The binder covers a patch of short helices and connecting loops on an endonuclease from Candidatus Nealsonbacteria, a surface where charged and polar side chains mix with a few nonpolar ones. It is an antibody Fv, and numbering runs sequentially along each chain. Binder residues are always marked heavy or light; all others belong to the target.

Target sequence: MKEKLNVAREKLLGLYGIGPETADTILLYALDRPTFVIDAYTQKLVKKEKIAKNLEYNYLKQLFEENLPKDTILFQSFHTLIIVDQKGREGSMMRIV

Starting design: VH: EVQLVQSGPELKKPGASVKVSCKASGYSAKYNNINWVRQAPGQGLEWMGWIDIKTGETTYADDFKGRFVFSLDTSVSTAYLQISSLKAEDTAVYYCERDVVEDNWGQGTLVTVSS VL: DIQVTQSPSSLSASVGDRVTITCITSTDDVLDFNWYQQKPGKVPKLLISGDDDLQPGVPSRFSGSGSGTDFTLTISSLQPEDVATYYCLQFQGDKKTFGQGTKVEIK

Every structure and outcome here is computed, and no affinity has been measured.

Step 1 is heavy p.Asn32His, in CDR-H1, where the asparagine has no consistent target contact. The modelled interface is essentially unchanged. The histidine rests against Tyr59, and light Asp94 reaches Gly19, but these additions seem to count for little, so the starting design stays.

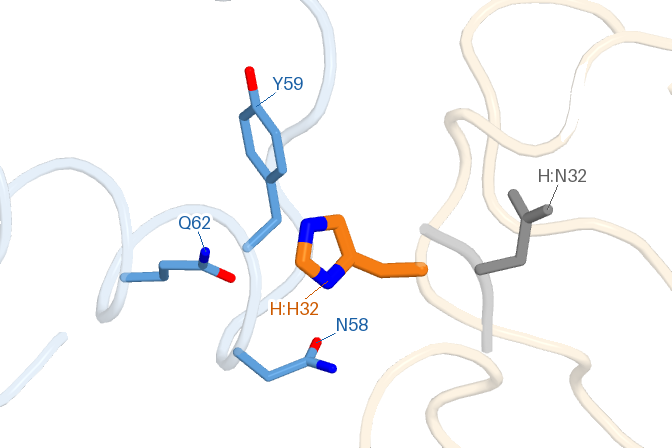
Heavy p.Asn32His, with the old side chain gray, the new one orange, and target Asn58, Tyr59 and Gln62 blue. The close-ups each come from a single predicted structure, whose polar contacts are dashed; the text goes by what most predictions agree on, which may be fewer bonds.

Step 2 pairs heavy p.Asn33Arg in CDR-H1 with heavy p.Val100Tyr in CDR-H3. The asparagine hydrogen-bonds to Asn58, while the valine grazes Glu56. The pair is expected to reduce affinity. No reliable pose emerges; the larger side chains may crowd the interface, but neither can be singled out.

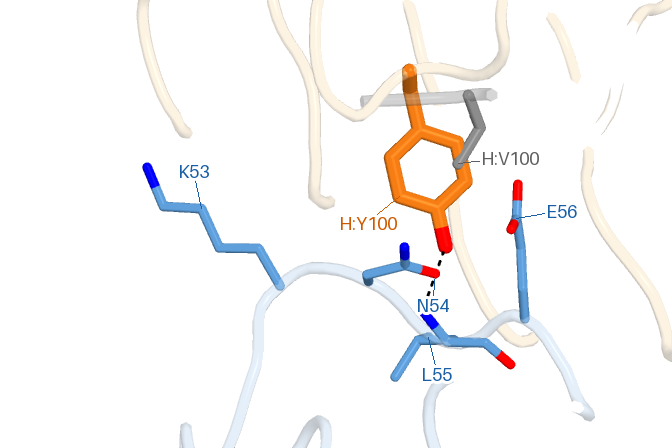
Heavy p.Val100Tyr with target Lys53, Asn54, Leu55 and Glu56.

Step 3, light p.Phe91Leu, replaces a CDR-L3 ring that lies against Leu55. By the score, it is on a par with the best design so far, and it is not kept. The leucine still meets Leu55, suggesting that a nonaromatic hydrophobe can serve. Elsewhere, some packing against Pro20 and Ala40 is lost and some against Glu56 is gained.

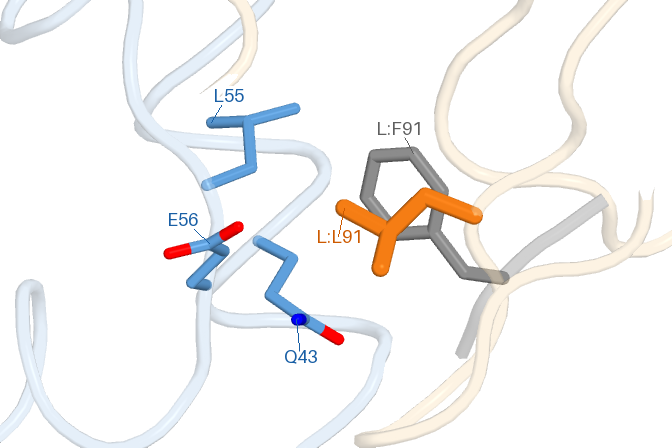
Light p.Phe91Leu with target Gln43, Leu55 and Glu56.

Step 4 is heavy p.Asn33Asp, turning the amide that bonds to Asn58 into a carboxylate. The modelled interface deteriorates sharply. There is no dependable pose to inspect, but aspartate's side chain cannot donate a hydrogen bond and would bring negative charge near Glu56.

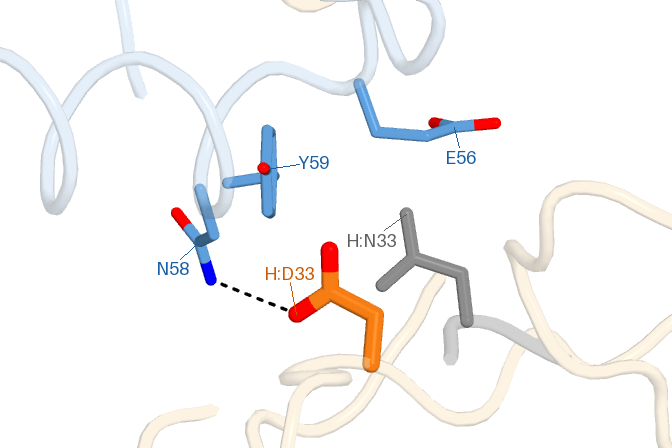
Heavy p.Asn33Asp with target Glu56, Asn58 and Tyr59.

Step 5, heavy p.Glu57Met, changes a CDR-H2 glutamate that forms a salt bridge with Arg9 and leans on Leu13. The variant is inferior by the score. Its placement is uncertain, though a neutral methionine could not preserve the charge pairing.

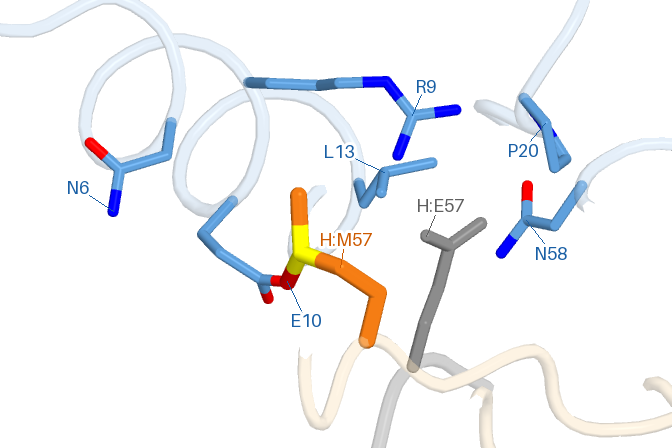
Heavy p.Glu57Met with target residues including Arg9, Leu13 and Pro20.

Step 6 replaces the same partner of Arg9 and Leu13 with a branched side chain, heavy p.Glu57Ile. This is expected to reduce affinity, and the pose is again unresolved. Taken with methionine, it suggests that nonpolar bulk does not make up for the salt bridge.

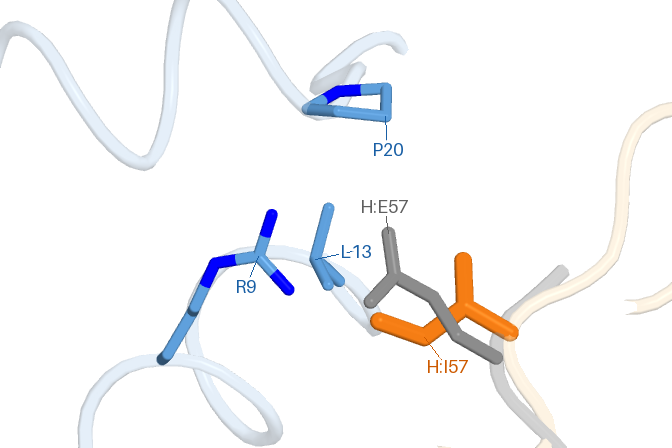
Heavy p.Glu57Ile with target Arg9, Leu13 and Pro20.

Step 7, light p.Asp94Glu, lengthens a CDR-L3 acid that touches Pro20 and Tyr57 and sits near the similarly charged Glu21. Predicted affinity stays about level, and the swap is left behind. Glutamate adds contact with Gly19 and a hydrogen bond to the Glu21 backbone, but the like charges remain close, which may limit any benefit.

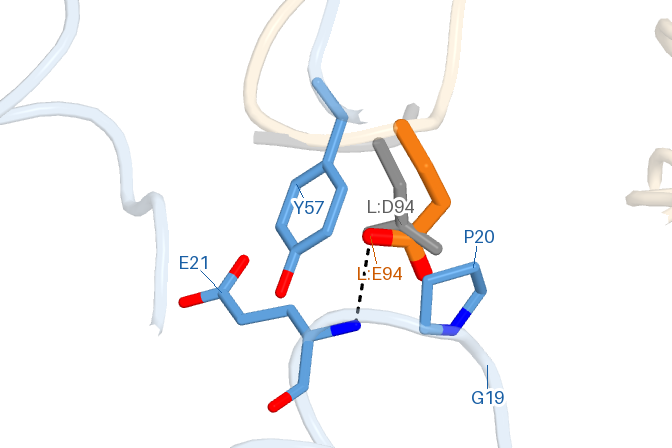
Light p.Asp94Glu with target Gly19, Pro20, Glu21 and Tyr57.

Step 8 combines heavy p.Trp50Ser and heavy p.Glu57Gly in CDR-H2. The tryptophan covers Pro20 and Asn58, and the glutamate engages Arg9 and Leu13. The result is markedly inferior by the score, with no trustworthy pose. Removing both a broad ring and a salt bridge probably strips too much from this loop, though each swap's share is unknown.

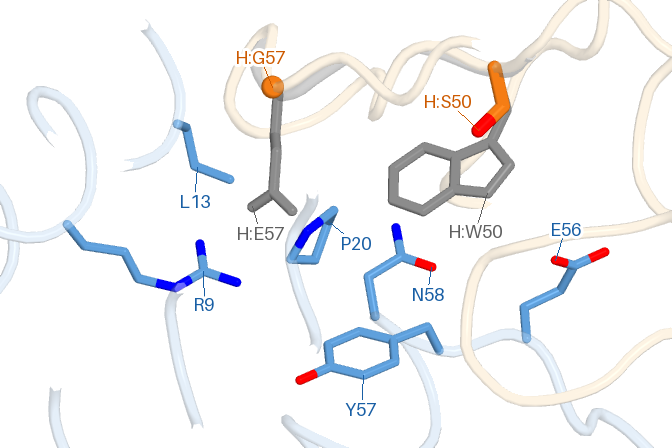
Heavy p.Trp50Ser and p.Glu57Gly, overlaid on the earlier pose, with target Arg9, Leu13, Pro20 and Asn58.

Step 9 is heavy p.Asp52Ser, at a CDR-H2 aspartate that hydrogen-bonds to Asn58. The modelled interface deteriorates. The variant cannot be placed with confidence; serine may be too short, or too weak an acceptor, to maintain that bond.

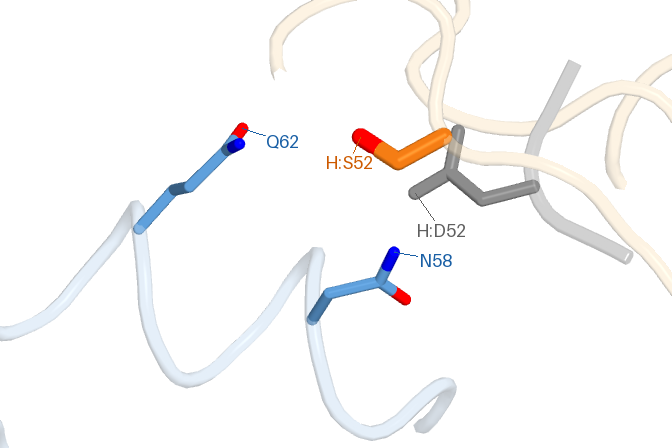
Heavy p.Asp52Ser with target Asn58 and Gln62.

Step 10, light p.Asp32Ile, replaces a CDR-L1 aspartate that lies against Lys47 and forms a salt bridge with it. The swap is expected to enhance affinity greatly, and this becomes the best design so far. Isoleucine settles against Gln43 and Lys44, and the light Leu31 backbone bonds to Lys44. In CDR-L2, light Asp51 now pairs with Lys44 and light Asp52 with Lys47. The likely explanation is that isoleucine suits the nonpolar stems of the target side chains while neighbouring acids take over the charged tips.

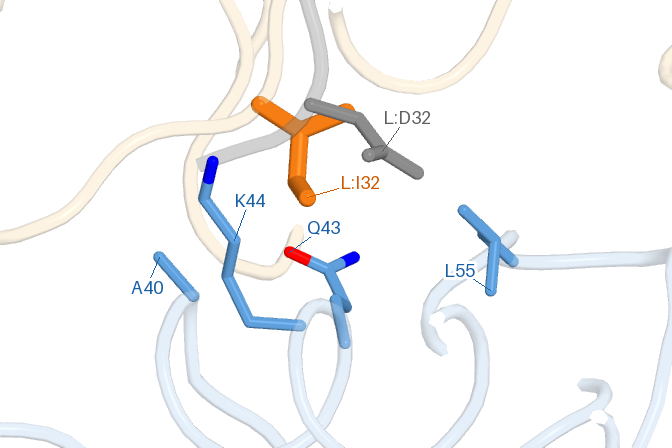
Light p.Asp32Ile, with the old binder overlaid on the new pose, beside target Ala40, Gln43, Lys44 and Leu55.

Step 11 adds heavy p.Asp99Lys and light p.Asp94Ser to that design. Heavy Asp99, in CDR-H3, touches the like-charged Glu56. Light Asp94 contacts Pro20 and Tyr57 and now bonds to the Glu21 backbone. The modelled interface deteriorates badly. The lysine only brushes Lys53 and Asn54, forming no salt bridge with Glu56, and the serine keeps its packing but loses the backbone bond. The lost contacts may outweigh any relief from repulsion.

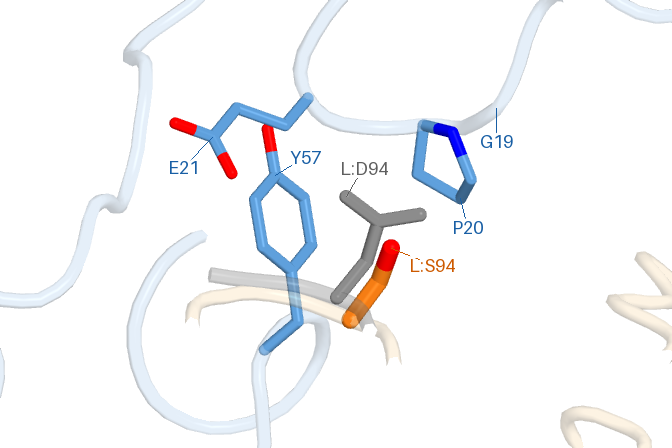
Light p.Asp94Ser with target Gly19, Pro20, Glu21 and Tyr57.

Step 12 brings heavy p.Lys30Ser and heavy p.Asn33Tyr into CDR-H1. The lysine's backbone bonds to Asn54, and the asparagine bonds to Glu56 and Asn58. The combination is inferior by the score. Serine makes no lasting contact, while tyrosine lies over Glu56 and Asn58 and bonds to the backbone of Tyr57 and Asn58. These contacts apparently fail to repay the lost bonds to Asn54 and Glu56.

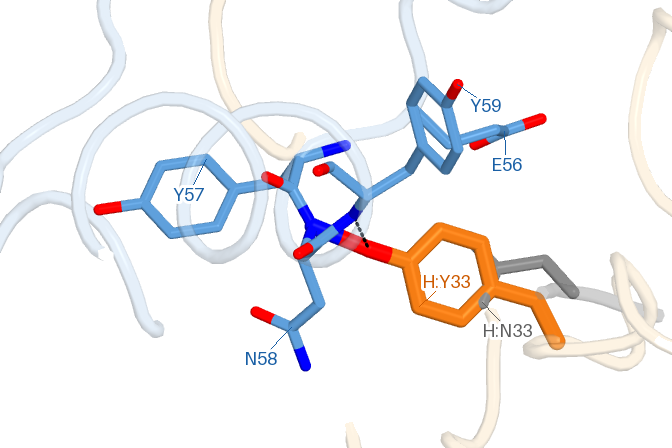
Heavy p.Asn33Tyr with target Glu56, Tyr57, Asn58 and Tyr59.

Step 13 joins heavy p.Val101Tyr in CDR-H3 with light p.Gln92His in CDR-L3. The valine touches Lys53 and the glutamine touches Ala40. The modelled interface improves, and both swaps are carried forward. Tyrosine spans Lys53 and Asn54, whereas histidine only skims Glu21, Ala40 and Gln43. Heavy Asp99 gains a hydrogen bond to Asn54 and the heavy Val100 backbone bonds to Glu56, though light Phe91 loses touch with Gln43. A closer fit of CDR-H3 along this target loop is plausible, but neither swap is tested alone.

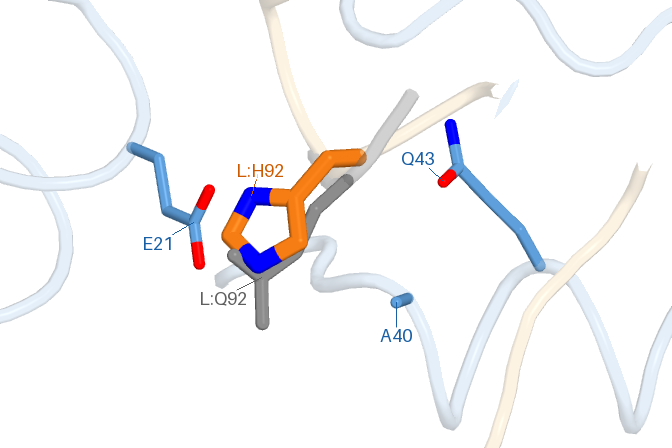
Light p.Gln92His with target Glu21, Ala40 and Gln43.

Step 14 tries heavy p.Asn33Asp on the updated design, where the asparagine bonds to Glu56 and Asn58. It is expected to reduce affinity substantially. The aspartate faces Glu56 with a like charge and without those bonds, and heavy Asn35 and heavy Asp99 also lose contacts with Glu56. This supports the inference from step 4 that the site needs a hydrogen-bond donor and repels an acid.

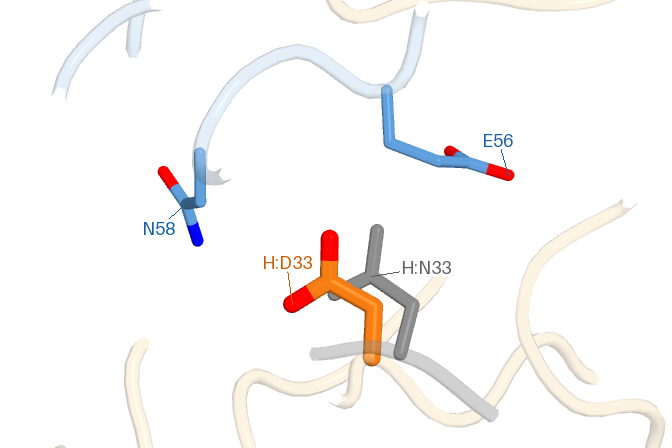
Heavy p.Asn33Asp with target Glu56 and Asn58.

Step 15 makes heavy p.Asp52Asn and light p.Gln55Glu. The aspartate bonds to Asn58, while the CDR-L2 glutamine has no regular target partner. This variant is inferior by the score. The glutamate gains a salt bridge with Lys53, but the asparagine merely touches Asn58, and heavy Asn33 loses its bond to Glu56. Disturbing that network probably costs more than the new charge pair returns.

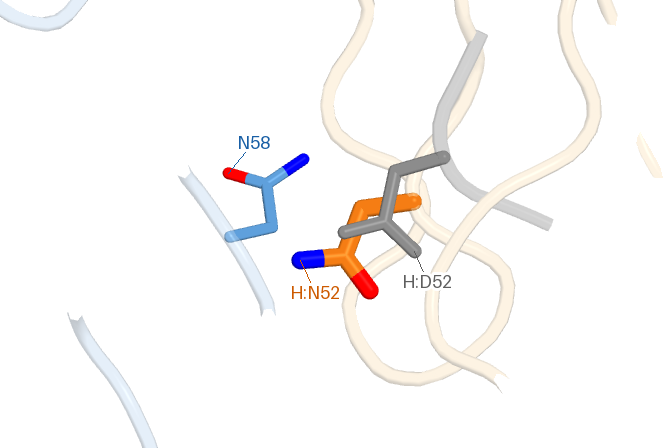
Heavy p.Asp52Asn with target Asn58.

Step 16 puts light p.Phe91Ile and light p.Asp94Ser into CDR-L3. The ring meets Leu55; the aspartate contacts Pro20, Glu21 and Tyr57 and bonds to the Glu21 backbone. The modelled interface deteriorates. Isoleucine leaves Leu55 and scarcely reaches Gln43, serine lets go of Glu21, and light Asp53 loses a salt bridge with Lys47. Either swap, or both, could be responsible.

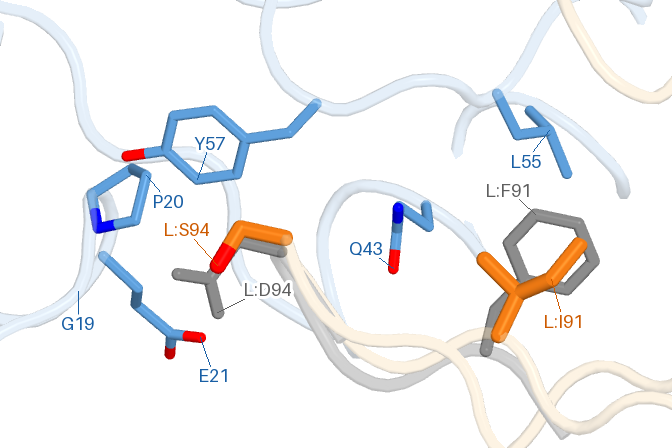
Light p.Phe91Ile and p.Asp94Ser with target Pro20, Glu21, Gln43, Leu55 and Tyr57.

Step 17 combines light p.Ile32Phe with light p.Gly93Ala. The isoleucine now sits among Lys44, Lys47 and Leu55, and the CDR-L3 glycine bonds through its backbone to Gln43. The pair is far inferior by the score. The binder shifts: phenylalanine keeps only Leu55, alanine has no stable contact, and heavy Trp50 comes away from Pro20 and Asn58. Extra bulk at one or both positions may prevent the earlier fit.

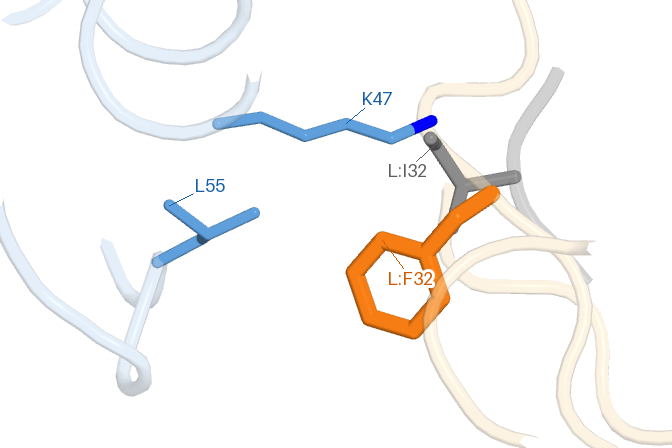
Light p.Ile32Phe, with the old binder overlaid on the new pose, beside target Lys47 and Leu55.

The best design overall comes from step 13 and carries light p.Asp32Ile, heavy p.Val101Tyr and light p.Gln92His. It is far superior to the start by the score, although its predicted interface is only moderately confident.

Final design: VH: EVQLVQSGPELKKPGASVKVSCKASGYSAKYNNINWVRQAPGQGLEWMGWIDIKTGETTYADDFKGRFVFSLDTSVSTAYLQISSLKAEDTAVYYCERDVYEDNWGQGTLVTVSS VL: DIQVTQSPSSLSASVGDRVTITCITSTDDVLIFNWYQQKPGKVPKLLISGDDDLQPGVPSRFSGSGSGTDFTLTISSLQPEDVATYYCLQFHGDKKTFGQGTKVEIK

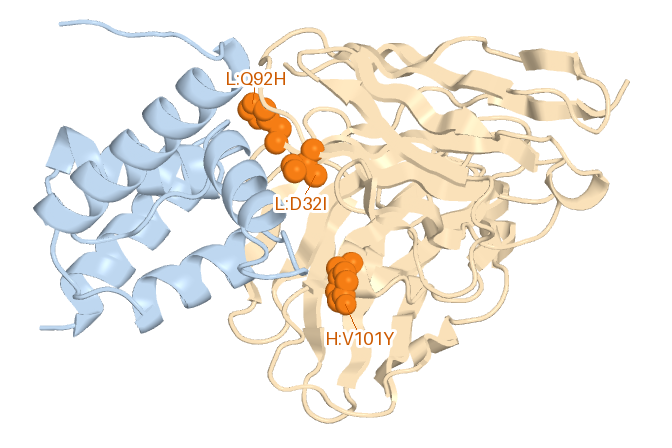
The whole final complex, with the target pale blue, the binder pale orange, and side chains that differ from the start as orange spheres.

For this target, the predictions favor a precise polar network around Glu56 and Asn58: a small neutral amide at heavy 33, supported by heavy Asn35, an aspartate at heavy 52, and the heavy Trp50 ring alongside. They also favor glutamate at heavy 57, facing Arg9. At Lys44 and Lys47, they favor a branched hydrophobe at light 32, with the acids at light 51 to 53 supplying the salt bridges.

Tyrosine at heavy 101, along Lys53 and Asn54, is favored together with histidine at light 92. On the starting design, light 91 accepts phenylalanine or leucine against Leu55, and light 94 accepts either acid near Pro20 and Glu21.

The predictions argue most directly against an acid at heavy 33, a hydrophobe at heavy 57 and serine at heavy 52. Paired swaps also suggest avoiding bulky residues at heavy 33, lysine at heavy 99, serine at heavy 50 or light 94, and added bulk at light Ile32 and light Gly93.